# Designing a minibinder for Stage VI sporulation protein F

The target is Stage VI sporulation protein F from Bacillales.

Target sequence: MPGKDMSKDVLKAVKSKTGKSVSQKDIHKLASNVKPGTMQSEEQLRQLIKQVASLVNVPVSEQTMSEIVKAVKGSNLNPNNMEALMKMMMGGKK

Starting binder sequence: MSKKEKKKLIKLLMRLLFEIARSEMGGGLEESPEARKFLERMMERFEERVLEKIDEDSEEGFRKAIINAFLFFFFFLEIIRRIKKKMKQ

Computed backbone of the complex, before any changes:
């Protein structure tokens, strides 16, 4: 059954790497905070990025944070661009 | 940090982000095995592309990998939402 054990493996790896116990409930809570409006709010984007980065102990400098926020807000995450990118990924030879 | 350690960390980050994105959709992915396989292949392709940046330049590639991991996460969320909406219709 593909995908079933993947979430257990990820949570085990996070605990092993960071010592933090992250549950499926914590994952669901993080996911529930990500809505289309989140991508338009710099504060919410920064908070989410900080939360995820801390779970895996990935250092995110202010420069890197600003680049992520700019890319998300300035990128073409509109429906047409996302459909085009999805079709390209589906149709790619790799 | 070594190139191998950077790659392991980026893999963990991307897989955690993917699980967060899947959790937003809940059981919607279970109704379409094709959608699940498509998203898994997309994640694998993005992971490969992101990890290649670390091979090209260990320090700058690692920073770019972090940026791209989050960009792909937000992109996956929107794709999953569209697949879920499609499956309900």
């Amino acid at each position: 059954m593909p995908g079933k054990d993947m979430s257990k493996d990820v949570l085990k790896a996070v605990k092993s790497k960071t010592g933090k116990s992250v549950s499926q409930k914590d994952i669901h809570k993080l996911a529930s905070n990500v809505k289309p409006g989140t991508m338009q709010s710099e504060e919410q984007l920064r908070q989410l990025i900080k939360q995820v980065a801390s779970l895996v102990n990935v250092p995110v400098s202010e420069q890197t944070m600003s680049e992520i926020v700019k890319a998300v807000k300035g990128s073409n995450l509109n429906p047409n661009n996302m459909e085009a990118l999805m079709k390209m990924m589906m149709g790619g030879k790799k | 940090m070594s190139k191998k350690e950077k790659k392991k960390l980026i893999k963990l980050l991307m897989r955690l982000l993917f699980e967060i994105a899947r959790s937003e959709m809940g059981g919607g992915l279970e109704e379409s095995p094709e959608a699940r396989k498509f998203l898994e292949r997309m994640m694998e392709r993005f992971e490969e592309r992101v990890l290649e940046k670390i091979d090209e330049d260990s320090e700058e590639g690692f920073r770019k990998a972090i940026i791209n991991a989050f960009l792909f996460f937000f992109f996956f969320l929107e794709i999953i939402r569209r697949i879920k909406k499609k499956m309900k219709q």

All structures and binding effects described here are computed predictions, and none has been measured.

## Contacts along the first and third helices

Step 1. Binder Glu19 rests against target Ser7 and Val10, while binder Phe46 and Ile80 make no lasting contact. What do Glu19Leu, Phe46Met and Ile80Val do together?

Result: They are predicted to boost binding, and this design becomes the parent, the running best on which further mutations are made. Leu19 adds target Leu11, Met46 grazes target Met89, and Val80 stays clear. Leucine plausibly suits this greasy patch better than glutamate, though no mutation is tested alone.

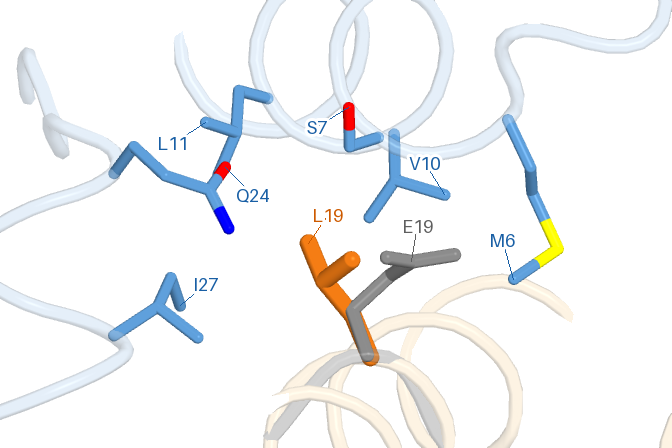
Glu19Leu near target Ser7, Val10 and Leu11, with the old side chain gray, the new one orange and target residues blue. Dashes in these pictures mark polar contacts in a single prediction; the description keeps to bonds found in a majority of the models.

Step 2. Binder Glu78 lies against target Met39 and Met82. How does Glu78Ala fare?

Result: A boost in binding is predicted, so Ala78 is kept. It touches only target Met82, suggesting that removing a charge from between methionines outweighs the lost contact.

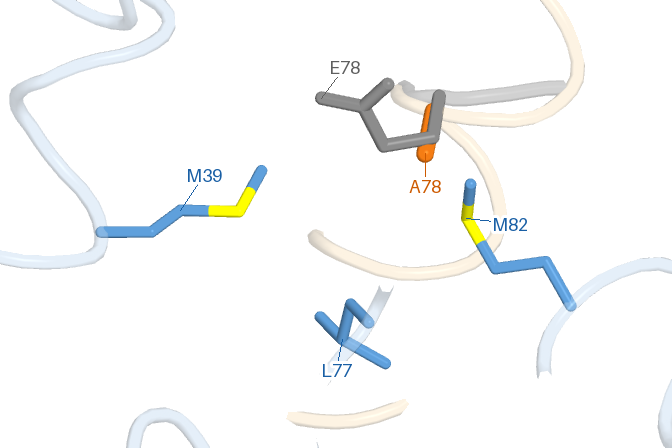
Glu78Ala with target Met39, Leu77 and Met82.

Step 3. Binder Leu16 packs against target Val10 and Leu55. What follows from Leu16Lys?

Result: Predicted binding is greatly diminished, and the parent stays. The binder docks differently, with Lys16 touching target Ser7 and Val10 and hydrogen-bonding to target Gln24. The original nonpolar site probably cannot accommodate a charge.

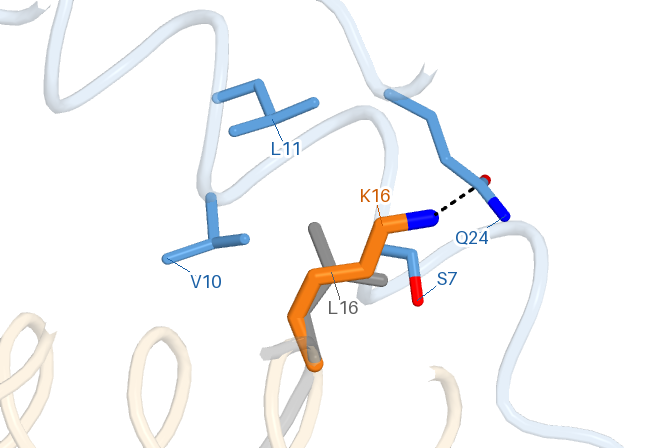
Leu16Lys with target Ser7, Val10, Leu11 and Gln24, the parent superimposed on the variant's pose.

Step 4. Binder Arg81 hydrogen-bonds to the backbone of target Val34. What does Arg81Phe do?

Result: Binding is predicted to stay about level, and the mutation is set aside. The ring lies on target Val34, Lys35, Pro36 and Met39, perhaps just repaying the lost hydrogen bond.

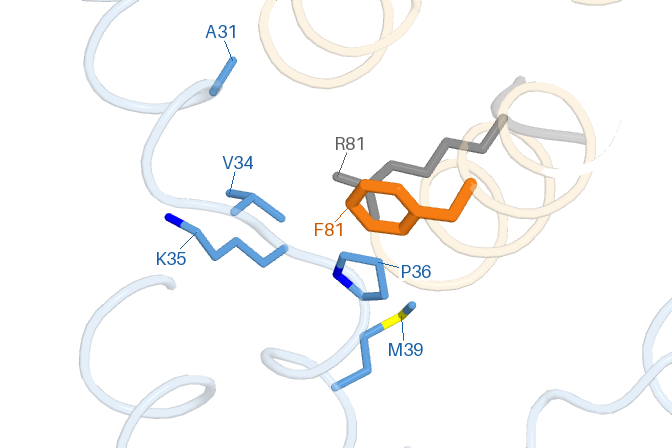
Arg81Phe beside target Val34, Lys35, Pro36 and Met39.

Step 5. Binder Leu16 touches target Val10 and Leu55, Leu71 touches target Val72, Arg81 bonds to target Val34, and Ile83 has no steady partner. What comes of combining Leu16Phe, Leu71Lys, Arg81Phe and Ile83Leu?

Result: The set is predicted to boost binding and becomes the parent. Phe16 fills a pocket of target Val10, Leu11, Val14, Val22, Ile27, Leu30, Val52, Leu55 and Val56. Lys71 meets target Ala71, Phe81 sits as in step 4, and Leu83 makes no steady contact. Filling the pocket is an attractive explanation, but the gain belongs to the group.

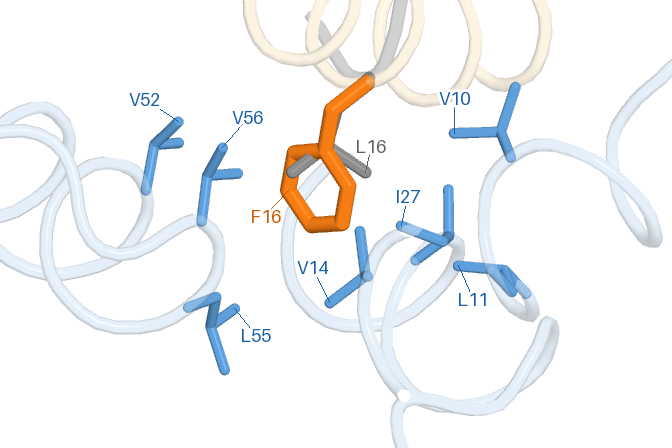
Leu16Phe among target Val10, Leu11, Val14, Ile27, Val52, Leu55 and Val56.

Step 6. Binder Leu17 contacts target Val52. What is the effect of Leu17Phe?

Result: This mutation is predicted to diminish binding and is dropped. Phe17 still reaches only target Val52, while binder Phe16 loses target Leu11 and binder Leu19 loses target Ile27. The extra bulk may displace its neighbours.

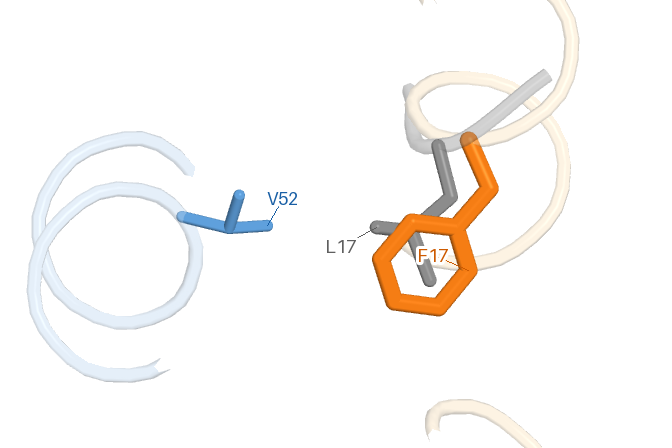
Leu17Phe next to target Val52.

Step 7. Binder Leu12 covers target Ala13, Val14, Lys17 and Val56; Leu19 covers target Ser7, Val10, Leu11 and Ile27; and Phe70 covers target Ile49, Val52 and Ile68. How do Leu12Ile, Leu19Met and Phe70Pro fare together?

Result: Predicted binding diminishes sharply, so the parent stands. The binder cannot be placed reliably, leaving new contacts unknown. Proline removes a ring and tends to break helices, making it a suspect, although the other mutations may contribute.

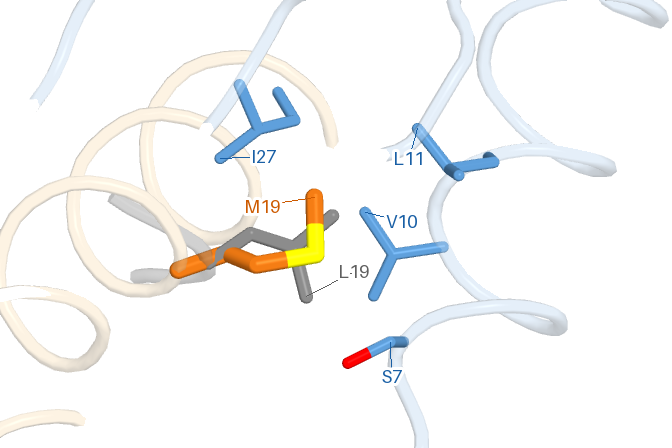
Leu19Met with target Ser7, Val10, Leu11 and Ile27.

## The pocket at position 16 and nearby surfaces

Step 8. Binder Phe16 occupies the pocket running from target Val10 to Val56. What happens with Phe16Gly?

Result: The mutation is predicted to diminish binding greatly and is not kept. Gly16 only brushes target Val10. An emptied pocket is the likely cause, perhaps compounded by glycine loosening the helix.

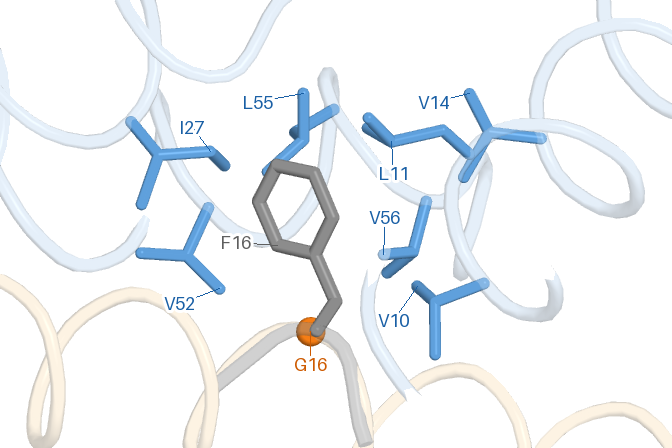
Phe16Gly amid target Val10, Val14, Ile27, Val52 and Leu55.

Step 9. Binder Leu13 touches target Val58, Phe16 sits in its pocket, and Ile67 lies on target Thr64, Glu67 and Ile68. What do Leu13Val, Phe16Ile and Ile67Glu do?

Result: Much diminished binding is predicted, and the parent remains. Val13 shifts to target Val56, Ile16 reaches only target Val10, Val14, Ile27 and Val56, and the binder's new Glu67 approaches the target's own Glu67. Poorer filling and charge repulsion could both matter.

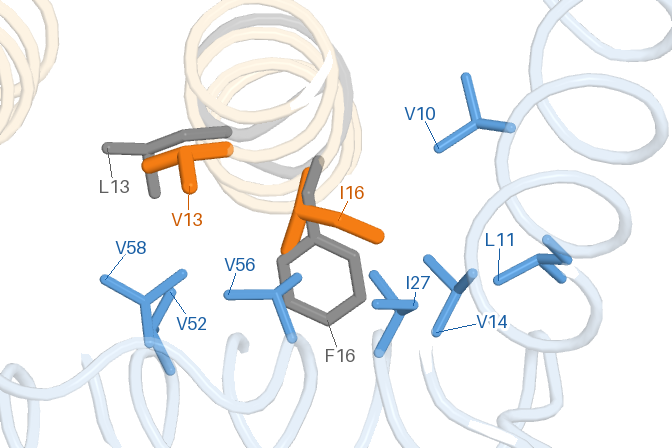
Phe16Ile and Leu13Val with target Val10, Val14, Ile27, Val56 and Val58.

Step 10. Binder Arg45 touches target Met90, Arg63 forms a hydrogen bond with target Thr64 and a salt bridge with target Glu67, and Phe70 rests on target Ile49, Val52 and Ile68. What follows from Arg45Leu, Arg63Ile and Phe70Arg?

Result: Together they are predicted to diminish binding severely and are discarded. No trustworthy bound arrangement emerges. Losing the salt bridge and bringing a charge to a nonpolar patch are plausible causes that cannot be separated here.

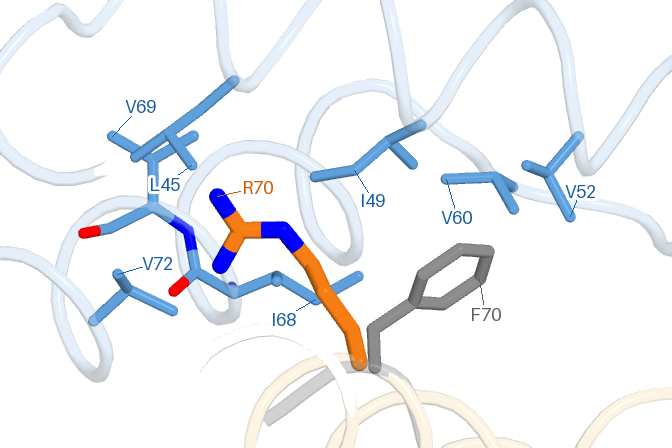
Phe70Arg with target Ile49, Val52 and Ile68, the variant superimposed on the parent's pose.

Step 11. Binder Leu12 spans target Ala13, Val14, Lys17 and Val56. How does Leu12Gln fare?

Result: Predicted binding is far lower, so Leu12 stays. Gln12 retains only target Ala13, and binder Phe16 loses target Leu11. A polar amide seems a poor cover for the valines at the pocket's rim.

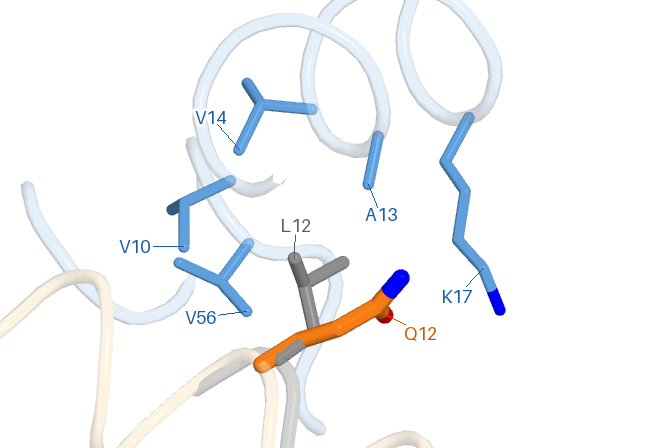
Leu12Gln near target Ala13, Val14, Lys17 and Val56.

## The third helix's end and other positions

Step 12. Binder Arg82 touches target Pro79 and Met82 and hydrogen-bonds to that proline's backbone. What does Arg82Tyr do?

Result: It is predicted to boost binding, giving a new parent. Tyr82 loses the hydrogen bond but keeps both partners and adds target Met86, while binder Phe75 gains target Met88 and binder Ile79 gains target Leu85. A broad ring probably suits this methionine-rich surface.

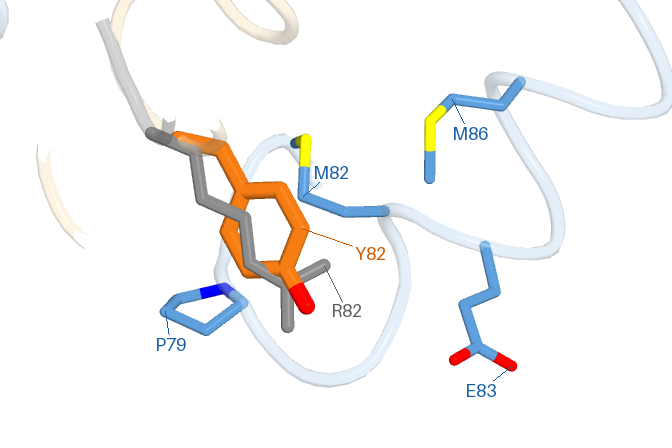
Arg82Tyr with target Pro79, Met82 and Met86.

Step 13. Binder Leu9 touches target Val58, Phe16 fills its pocket, Arg45 touches target Met90, and Phe81 covers target Val34 to Pro36 and Met39. What comes of Leu9Ala, Phe16Ser, Arg45Met and Phe81His?

Result: The prediction is greatly diminished binding, and none is retained. Ala9 and Ser16 only skim the target, Met45 moves to target Lys93, and His81 keeps just target Pro36. The vacated pocket fits step 8, though all four may contribute.

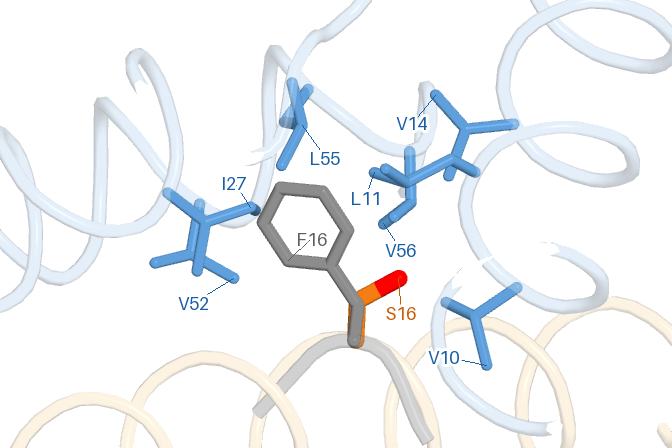
Phe16Ser among target Val10, Val14, Ile27, Leu55 and Val56.

Step 14. Binder Lys37 has no steady target contact. What is the effect of Lys37Arg?

Result: Predicted binding is essentially unchanged, and the parent stays. Arg37 also lacks a partner, as might be expected of a like-for-like swap outside the interface.

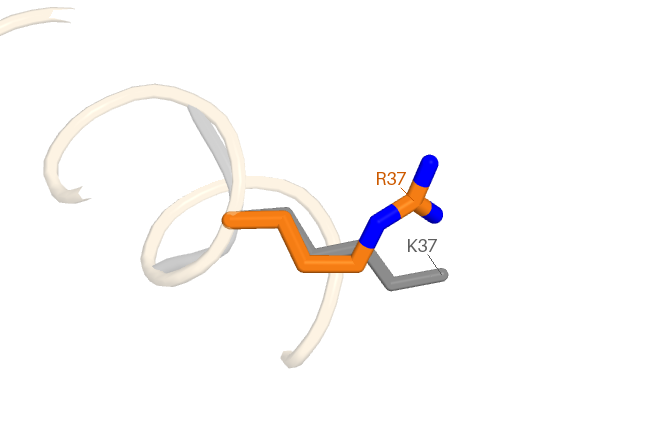
Lys37Arg, with no target residue near enough to draw.

Step 15. Binder Glu24 touches target Ala31. How does Glu24Leu fare?

Result: Little change in binding is predicted, so Glu24 remains. Leu24 adds target Val34, but the contacts do not explain why this brings no gain.

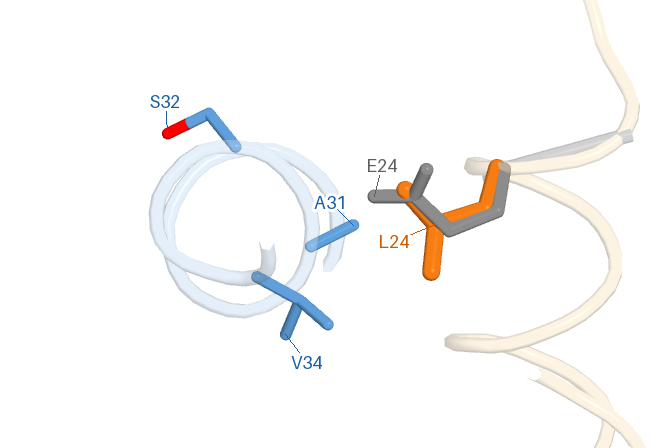
Glu24Leu beside target Ala31, Ser32 and Val34.

Step 16. Binder Tyr82 lies across target Pro79, Met82 and Met86. What happens with Tyr82Leu?

Result: Binding is predicted to diminish steeply, and Tyr82 is kept. Leu82 touches only target Met82. Both arginine and tyrosine also reach target Pro79, so reach appears to matter beyond hydrophobicity alone.

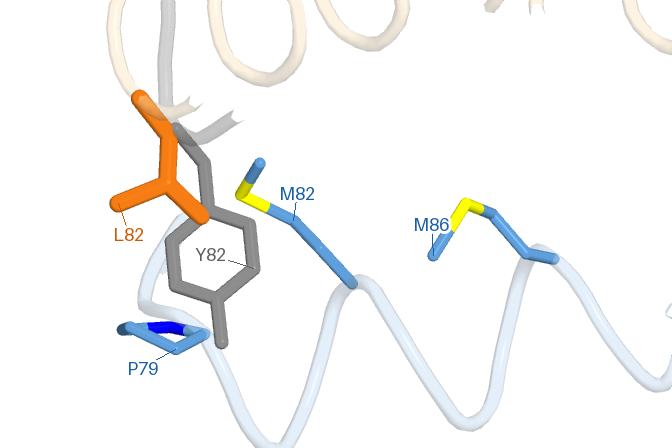
Tyr82Leu with target Pro79, Met82 and Met86.

## The resulting design

The best design comes from step 12 and is predicted to bind far better than the start. It carries Leu16Phe, Glu19Leu, Phe46Met, Leu71Lys, Glu78Ala, Ile80Val, Arg81Phe, Arg82Tyr and Ile83Leu.

Final binder sequence: MSKKEKKKLIKLLMRFLFLIARSEMGGGLEESPEARKFLERMMERMEERVLEKIDEDSEEGFRKAIINAFKFFFFFLAIVFYLKKKMKQ

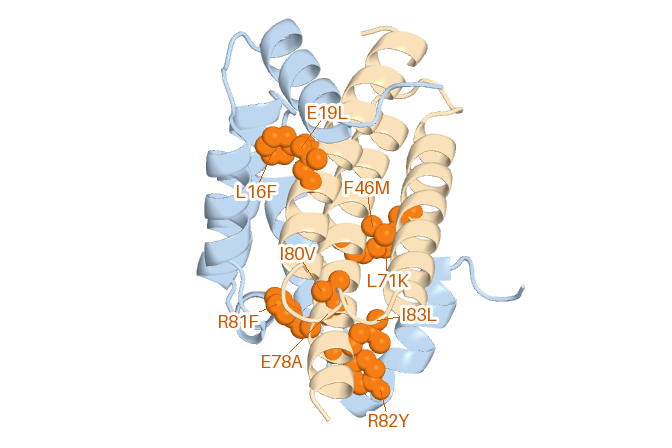
The final complex, with the target pale blue, the binder pale orange and the side chains that differ from the start as orange spheres.

## What this target wants

The predictions favor a largely nonpolar binding face. On the first helix, that means a large hydrophobic residue at binder position 16, phenylalanine in the best design, flanked by leucines at 12, 17 and 19. On the third helix, they favor small, uncharged alanine at 78 and a tyrosine ring at 82, facing the target's methionines.

Binder Phe70 and Ile67 cover the patch around target Ile68, and binder Arg63 pairs with target Glu67, though these are changed only in combinations. Binder Phe74 and Phe75 pack widely but are never varied. Position 81 accepts arginine or phenylalanine, and positions 24 and 37 tolerate the swaps tried.

The predictions argue against a charge or a tiny residue at binder position 16, a polar residue at 12, a bulky ring at 17 and a shorter side chain such as leucine at 82. Less certainly, they also disfavor proline or arginine at 70 and an acid facing target Glu67.